# Side-chain requirements for a minibinder against a RING-type E3 ubiquitin transferase

A site built largely from loops poses a mixed chemical problem: a binder must cover exposed nonpolar side chains while accommodating the backbone groups and charges between them. The target here, a RING-type E3 ubiquitin transferase from Phaseoleae, presents such a surface beside a short helix. All structures and binding outcomes described below are computed, not measured.

Target sequence: MEESMQCFKMIPASNEAIQTLLKKSTVVMGSEGCPICLEELDVNAECCTMPCHHVFHLQCIVTWLKTSHVCPLCRYPLPTLKN

Starting minibinder, 74 residues: QLKHPEKVEAYVWAEDGRAYNAVIADGTAYRLRIVASGFRLIEIRPEARFDPSGALRLPPELARRRADRFFARQ

Computed backbone of the complex, before any changes:
Amino acid sequence: MEESMQCFKMIPASNEAIQTLLKKSTVVMGSEGCPICLEELDVNAECCTMPCHHVFHLQCIVTWLKTSHVCPLCRYPLPTLKN
Amino acid sequence: QLKHPEKVEAYVWAEDGRAYNAVIADGTAYRLRIVASGFRLIEIRPEARFDPSGALRLPPELARRRADRFFARQ
Repeated sequence: MEESMQCFKMIPASNEAIQTLLKKSTVVMGSEGCPICLEELDVNAECCTMPCHHVFHLQCIVTWLKTSHVCPLCRYPLPTLKN
Repeated sequence: QLKHPEKVEAYVWAEDGRAYNAVIADGTAYRLRIVASGFRLIEIRPEARFDPSGALRLPPELARRRADRFFARQ
């Protein structure tokens, strides 16, 4: 059925993609605040930089990726379940 | 003092390389720009005037946390 016409932004990222992201978490300074929770991204916060270079709190982006595999800001996709 | 806190929605999007948010509560849309210190309120309008196209809707749990933070600081 029309997969390309039904680019469903509410498809979760795969657990493997989320785990890969968790292993590469970073600490950043000077960025704008987290777009998801509206709190600062400071050196004491666990942060995650998406491959599209947008930065979020780790907990915030993981919660989002369990509902949608795309970056909330630019829709860059992470892998979803293949099976 | 929201009349319907359970009906709060929140959206995120990017425009011109900047991150934006909206909180929709009790018929009103509050538009926010994300800045280093959190956010800045940039516009208030009726919900009917808010166009959600191009924005992604946050899950209800995240939307409620967003609204709680916004209204606690207002």

Initially, the binder's strands lie against target P35, L38, P72 and L73. A binder loop carrying L56, L58 and P59 covers target W64, and the following helix reaches target I36, T63 and E39. Each step modifies the best design so far, and every replacement is in the binder.

## 1. Positions 35 and 62

Replacing V with P at position 35 and L with R at position 62 makes the design rank worse, with no reliable pose. Binder V35 originally forms a backbone hydrogen bond with target G33, while binder L62 rests against target I36 and T63. Proline lacks an amide hydrogen and arginine brings charge to a largely nonpolar contact, so either could be responsible.

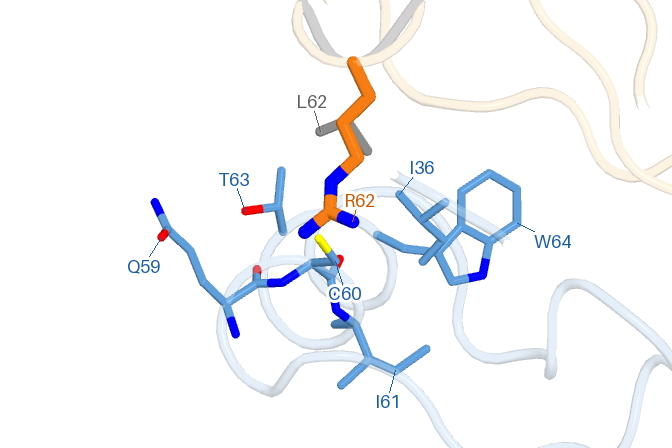
L to R at position 62 is overlaid on the earlier pose, with the old side chain gray, the new one orange and target residues, including I36, T63 and W64, blue. Here and below, any dashes link polar atoms that lie close in one sampled model; some don't hold up in repeat predictions, and the text doesn't count them.

## 2. Position 12

With V to W at position 12, the modelled interface deteriorates. The valine, on the first strand, touches target P72, whereas the variant cannot be placed with confidence. The indole ring is probably too large for this space.

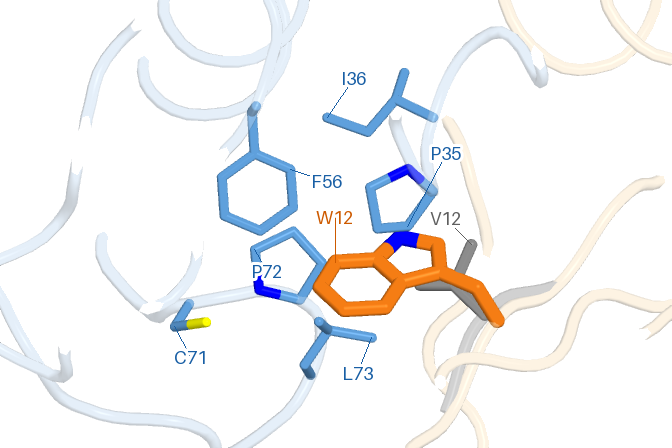
V to W at position 12 is superimposed on the earlier pose near target P35, P72 and L73.

## 3. Position 21

The replacement N to L at position 21 is predicted to destabilize the complex. From the second strand, asparagine hydrogen-bonds to the backbone of target P35 and contacts target L38. Leucine is similar in size but cannot supply that bond, which may explain why no dependable pose emerges.

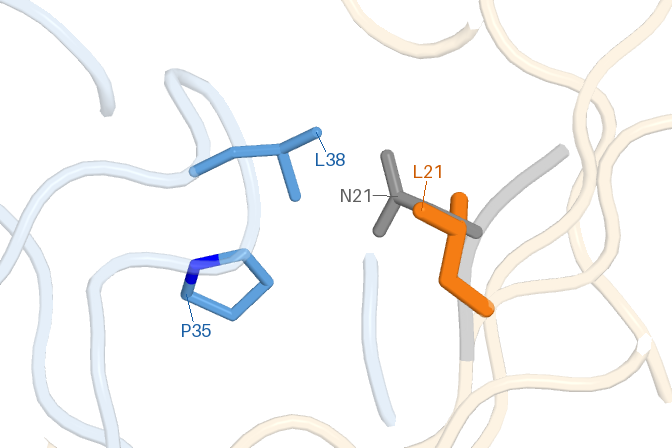
N to L at position 21 appears beside target P35 and L38.

## 4. Positions 36 and 65

This step combines A to E at position 36 with R to L at position 65, and computed binding goes down. Binder A36 only grazes target S31, E32, G33 and E40, as binder R65 does target Q59. Repulsion between glutamates is plausible, but the variant's placement is uncertain and the two effects cannot be separated.

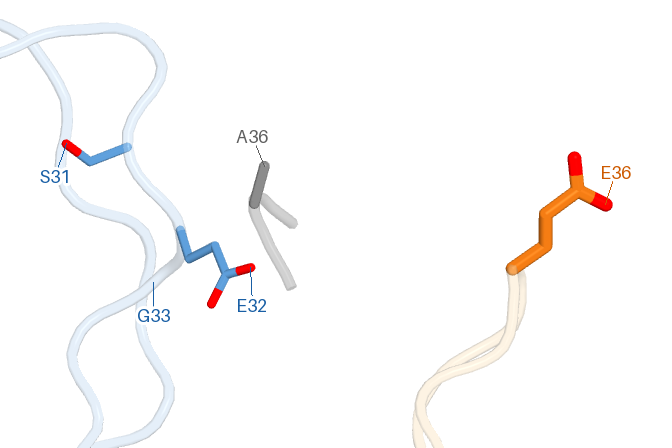
A to E at position 36 is laid onto the earlier pose beside target S31, E32 and G33.

## 5. Positions 19 and 54

After A to I at position 19 and G to Q at position 54, the modelled interaction gets weaker. Binder A19 sits against target P35 and L73, and the backbone of binder G54 hydrogen-bonds to target R75. The variant has no convincing pose, perhaps through crowding at the strand position or lost backbone freedom in the loop.

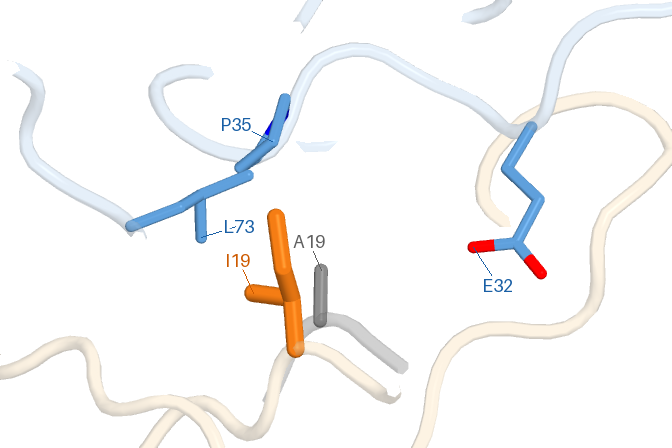
A to I at position 19 is overlaid on the earlier pose with target E32, P35 and L73.

## 6. Position 14

With A to E at position 14, the modelled interface improves. Alanine on the first strand contacts only target L73; glutamate keeps that contact and extends to target H54, packing against it and forming a hydrogen bond. Binder V12 also gains contact with target L73. The longer side chain appears to reach a polar partner unavailable to alanine, and this variant becomes the best design so far.

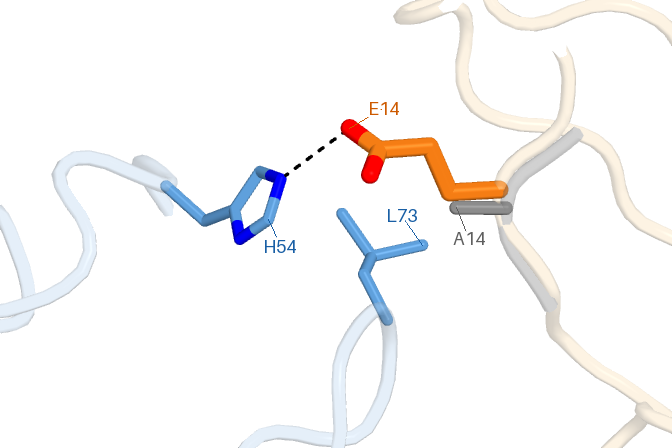
A to E at position 14 is shown with target H54 and L73.

## 7. Position 62

The replacement L to A at position 62 ranks far worse. Leucine here projects from the binder's helix onto target I36, T63 and W64, and without it the prediction settles on no reliable arrangement. A methyl group is probably too short to cover this patch.

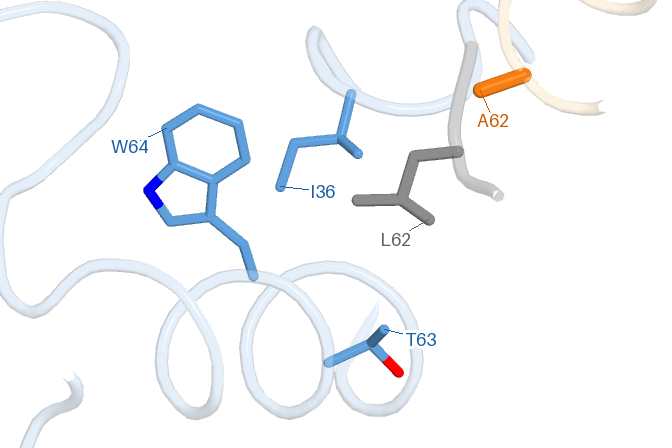
L to A at position 62 faces target I36, T63 and W64.

## 8. Positions 19 and 21

When A to F at position 19 accompanies N to W at position 21, computed binding goes down sharply. The original residues meet target P35, L38 and L73, with asparagine bonding to the target backbone; the variant's pose is unresolved. Large rings may overcrowd this strand face, and the asparagine's bond may be missed, but neither replacement is tested alone.

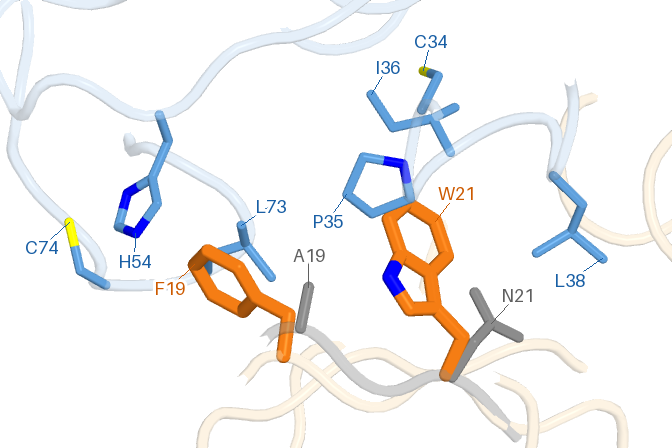
A to F at position 19 and N to W at position 21 are superimposed on the earlier pose near target P35, L38 and L73.

## 9. Positions 45 and 57

Together, R to L at position 45 and R to P at position 57 are predicted to stabilize the complex, and both are carried forward. The contacts do not explain the gain. Position 45, on the fourth strand, has no persistent target contact in either form. Position 57 brushes target W64 before and target M10 and W64 afterwards, while binder V12 loses target L73. Proline might stiffen the binder loop, although its contribution is not isolated.

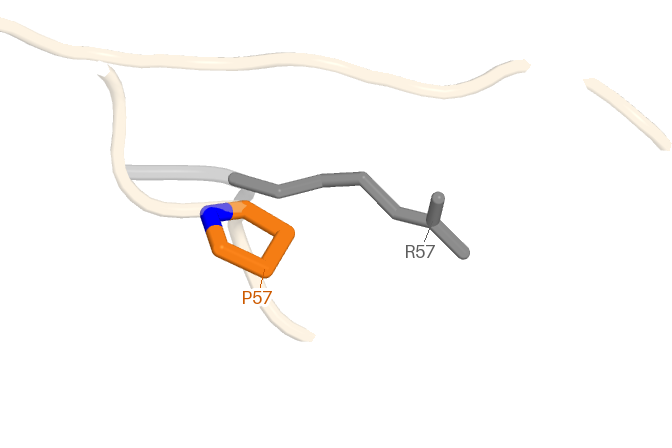
R to P at position 57 is shown with no target residue near enough to draw.

## 10. Position 34

Following I to R at position 34, the modelled interaction gets weaker. Isoleucine on the third strand lies against target G33 and P35. Arginine forms a salt bridge with target E32, hydrogen-bonds to the backbone of target G33 and reaches target L38, but leaves target P35. Binder V35 also loses its backbone bond to target G33. The new polar contacts apparently fail to repay these losses.

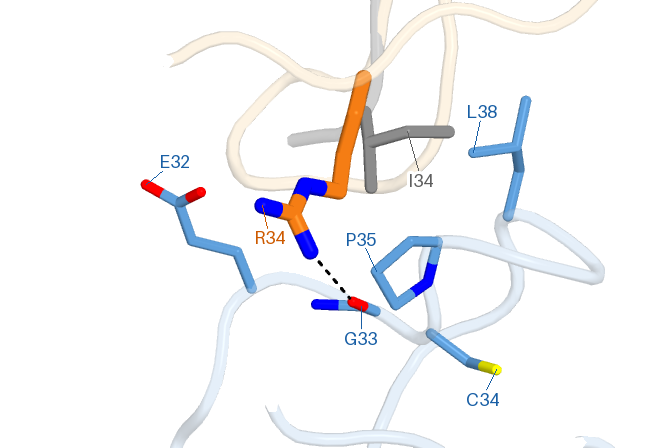
I to R at position 34 appears with target E32, G33, P35 and L38.

## 11. Position 38

With G to Q at position 38, the modelled interface deteriorates severely. This loop glycine only skims target G33, L38, E39 and E40, yet the variant lacks a trustworthy pose. The loop may require a conformation favored by glycine, or may leave no room for a side chain.

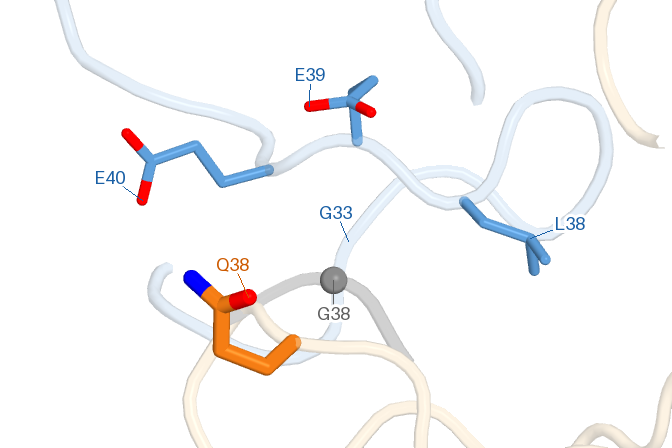
G to Q at position 38 is drawn near target G33, L38, E39 and E40.

## 12. Position 73

The replacement R to Y at position 73 leaves computed binding essentially unchanged and is not retained. The helix arginine forms a salt bridge with target E39, which tyrosine scarcely reaches. That bridge seems dispensable, possibly because binder R69 can pair with the same glutamate.

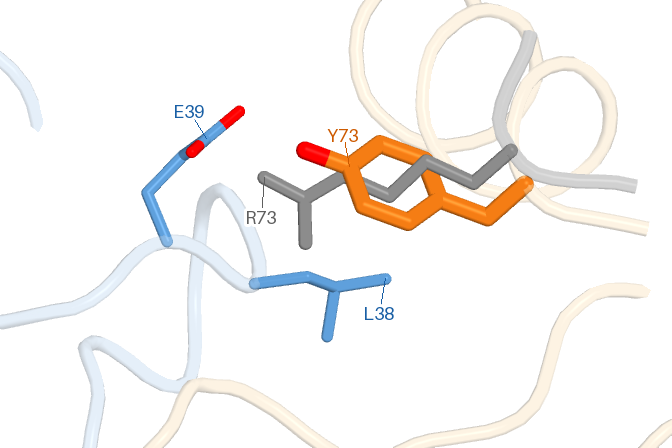
R to Y at position 73 is shown beside target L38 and E39.

## 13. Position 34

A variant with I to L at position 34 ranks about the same, so isoleucine stays. Leucine preserves contact with target G33 and P35 and adds target C34 and L38, although binder V35 again loses its backbone bond. Since leucine and arginine both forfeit that bond, nonpolar coverage of target P35 may be what separates their outcomes.

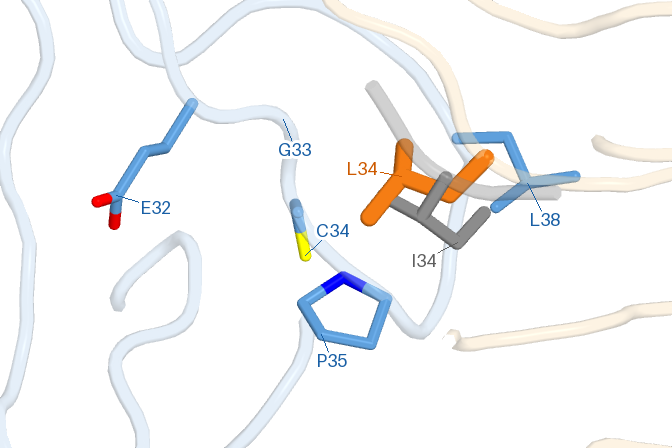
I to L at position 34 lies alongside target G33, C34, P35 and L38.

## 14. Position 12

After V to A at position 12, the modelled interaction gets much weaker. Alanine still touches target P72, and binder R69 gains contact with target L38, so the contacts alone do not account for the decline. Taken with the tryptophan result, it suggests that this space suits an intermediate volume.

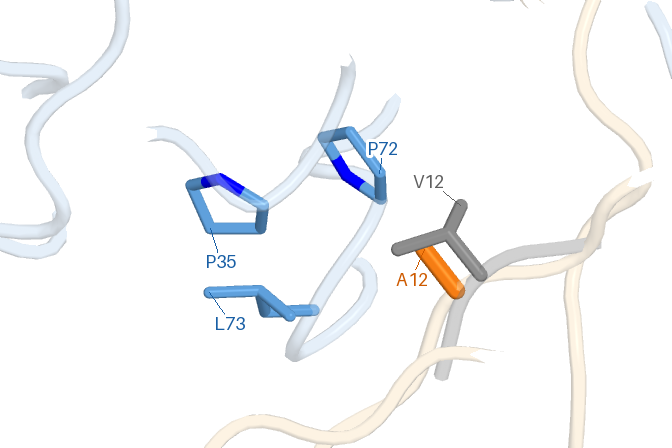
V to A at position 12 is drawn with target P35, P72 and L73.

## 15. Position 57

The replacement P to L at position 57 is predicted to destabilize the complex greatly. Proline makes only glancing contact with target M10 and W64, yet the leucine variant cannot be positioned reliably. This supports an indirect role, in which proline's restricted backbone orients the neighboring binder residues L56, L58 and P59.

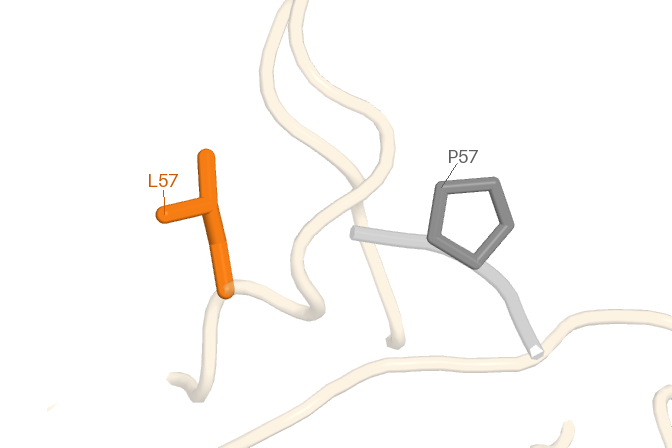
P to L at position 57 is overlaid on the earlier pose, with no target residue close enough to include.

## 16. Position 66

With R to S at position 66, computed binding goes up sharply, giving a new best design so far. The helix arginine hydrogen-bonds to the backbone of target P35 and I36 and lies against target I36, C37 and L38. Serine keeps just the bond to target I36 and contact with target L38, while binder L58 now reaches target I36. A compact hydrogen-bonding group may let the surrounding surfaces fit together better.

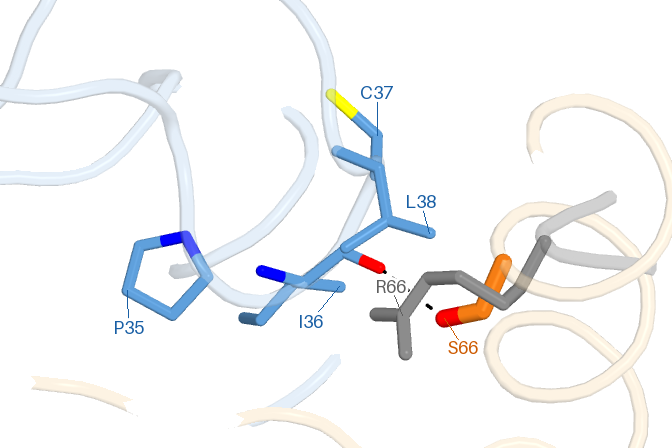
R to S at position 66 appears beside target P35, I36, C37 and L38.

## 17. Position 66

The replacement S to Y at position 66 ranks far worse. Tyrosine contacts target I36 and C37 but loses serine's hydrogen bond and its contact with target L38; binder V12 meanwhile gains target P35. Since serine outperforms both arginine and tyrosine, the position seems to favor small size together with a bond to the target backbone.

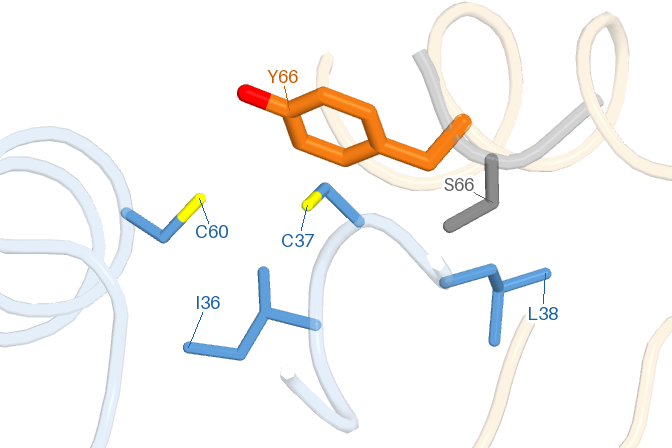
S to Y at position 66 is shown among target I36, C37, L38 and C60.

## 18. Position 62

After L to Q at position 62, the modelled interface is of similar quality, and leucine is kept. Glutamine maintains contact with target I36 and T63, loses target W64 and hydrogen-bonds to the backbone of target C60. Binder V12 adds contacts with target P35 and L73. Set against alanine in an earlier background, this suggests that adequate bulk matters more than strictly nonpolar character.

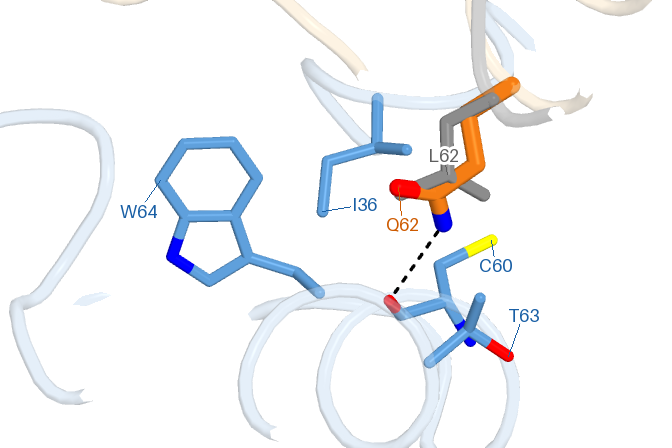
L to Q at position 62 is drawn with target I36, C60, T63 and W64.

## The resulting design and the preferences of the site

The best design overall comes from step 16 and ranks far better than the start, with a confidently predicted interface. It carries A to E at position 14, R to L at position 45, R to P at position 57 and R to S at position 66.

Final sequence: QLKHPEKVEAYVWEEDGRAYNAVIADGTAYRLRIVASGFRLIEILPEARFDPSGALPLPPELARRSADRFFARQ

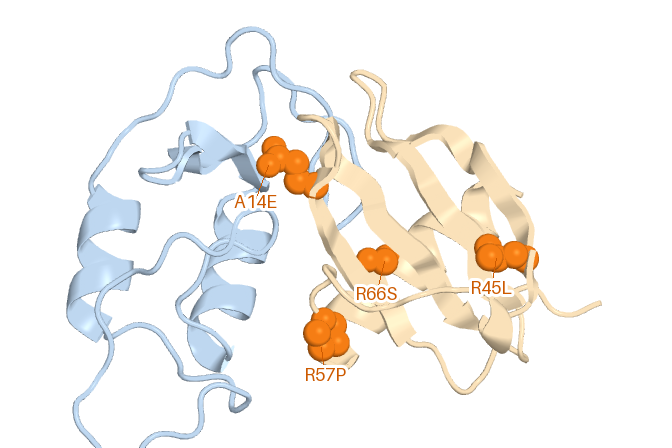
The whole final complex shows the target in pale blue and the binder in pale orange, with side chains that differ from the start as orange spheres.

The predictions favor closely sized nonpolar side chains on the binder's strands: V12 against target P72, A19 against target P35 and L73, isoleucine or leucine at position 34 over target P35, and L32 and F39 against target L38. Binder L56, L58 and P59 cover target W64, probably organized by binder P57, while position 62 accepts leucine or glutamine.

The favored polar groups each have a specific partner. Binder E14 bonds to target H54, and binder R69 pairs with target E39. Binder N21, the V35 backbone and the small S66 bond to the target backbone at P35, G33 and I36, respectively.

The predictions disfavor much larger or smaller residues at binder position 12, leucine at 21, arginine at 34, alanine at 62, bulk at 66, and the tested departures from G38 and P57. At this site, modelled binding appears to depend more on fit and backbone hydrogen bonding than on additional salt bridges.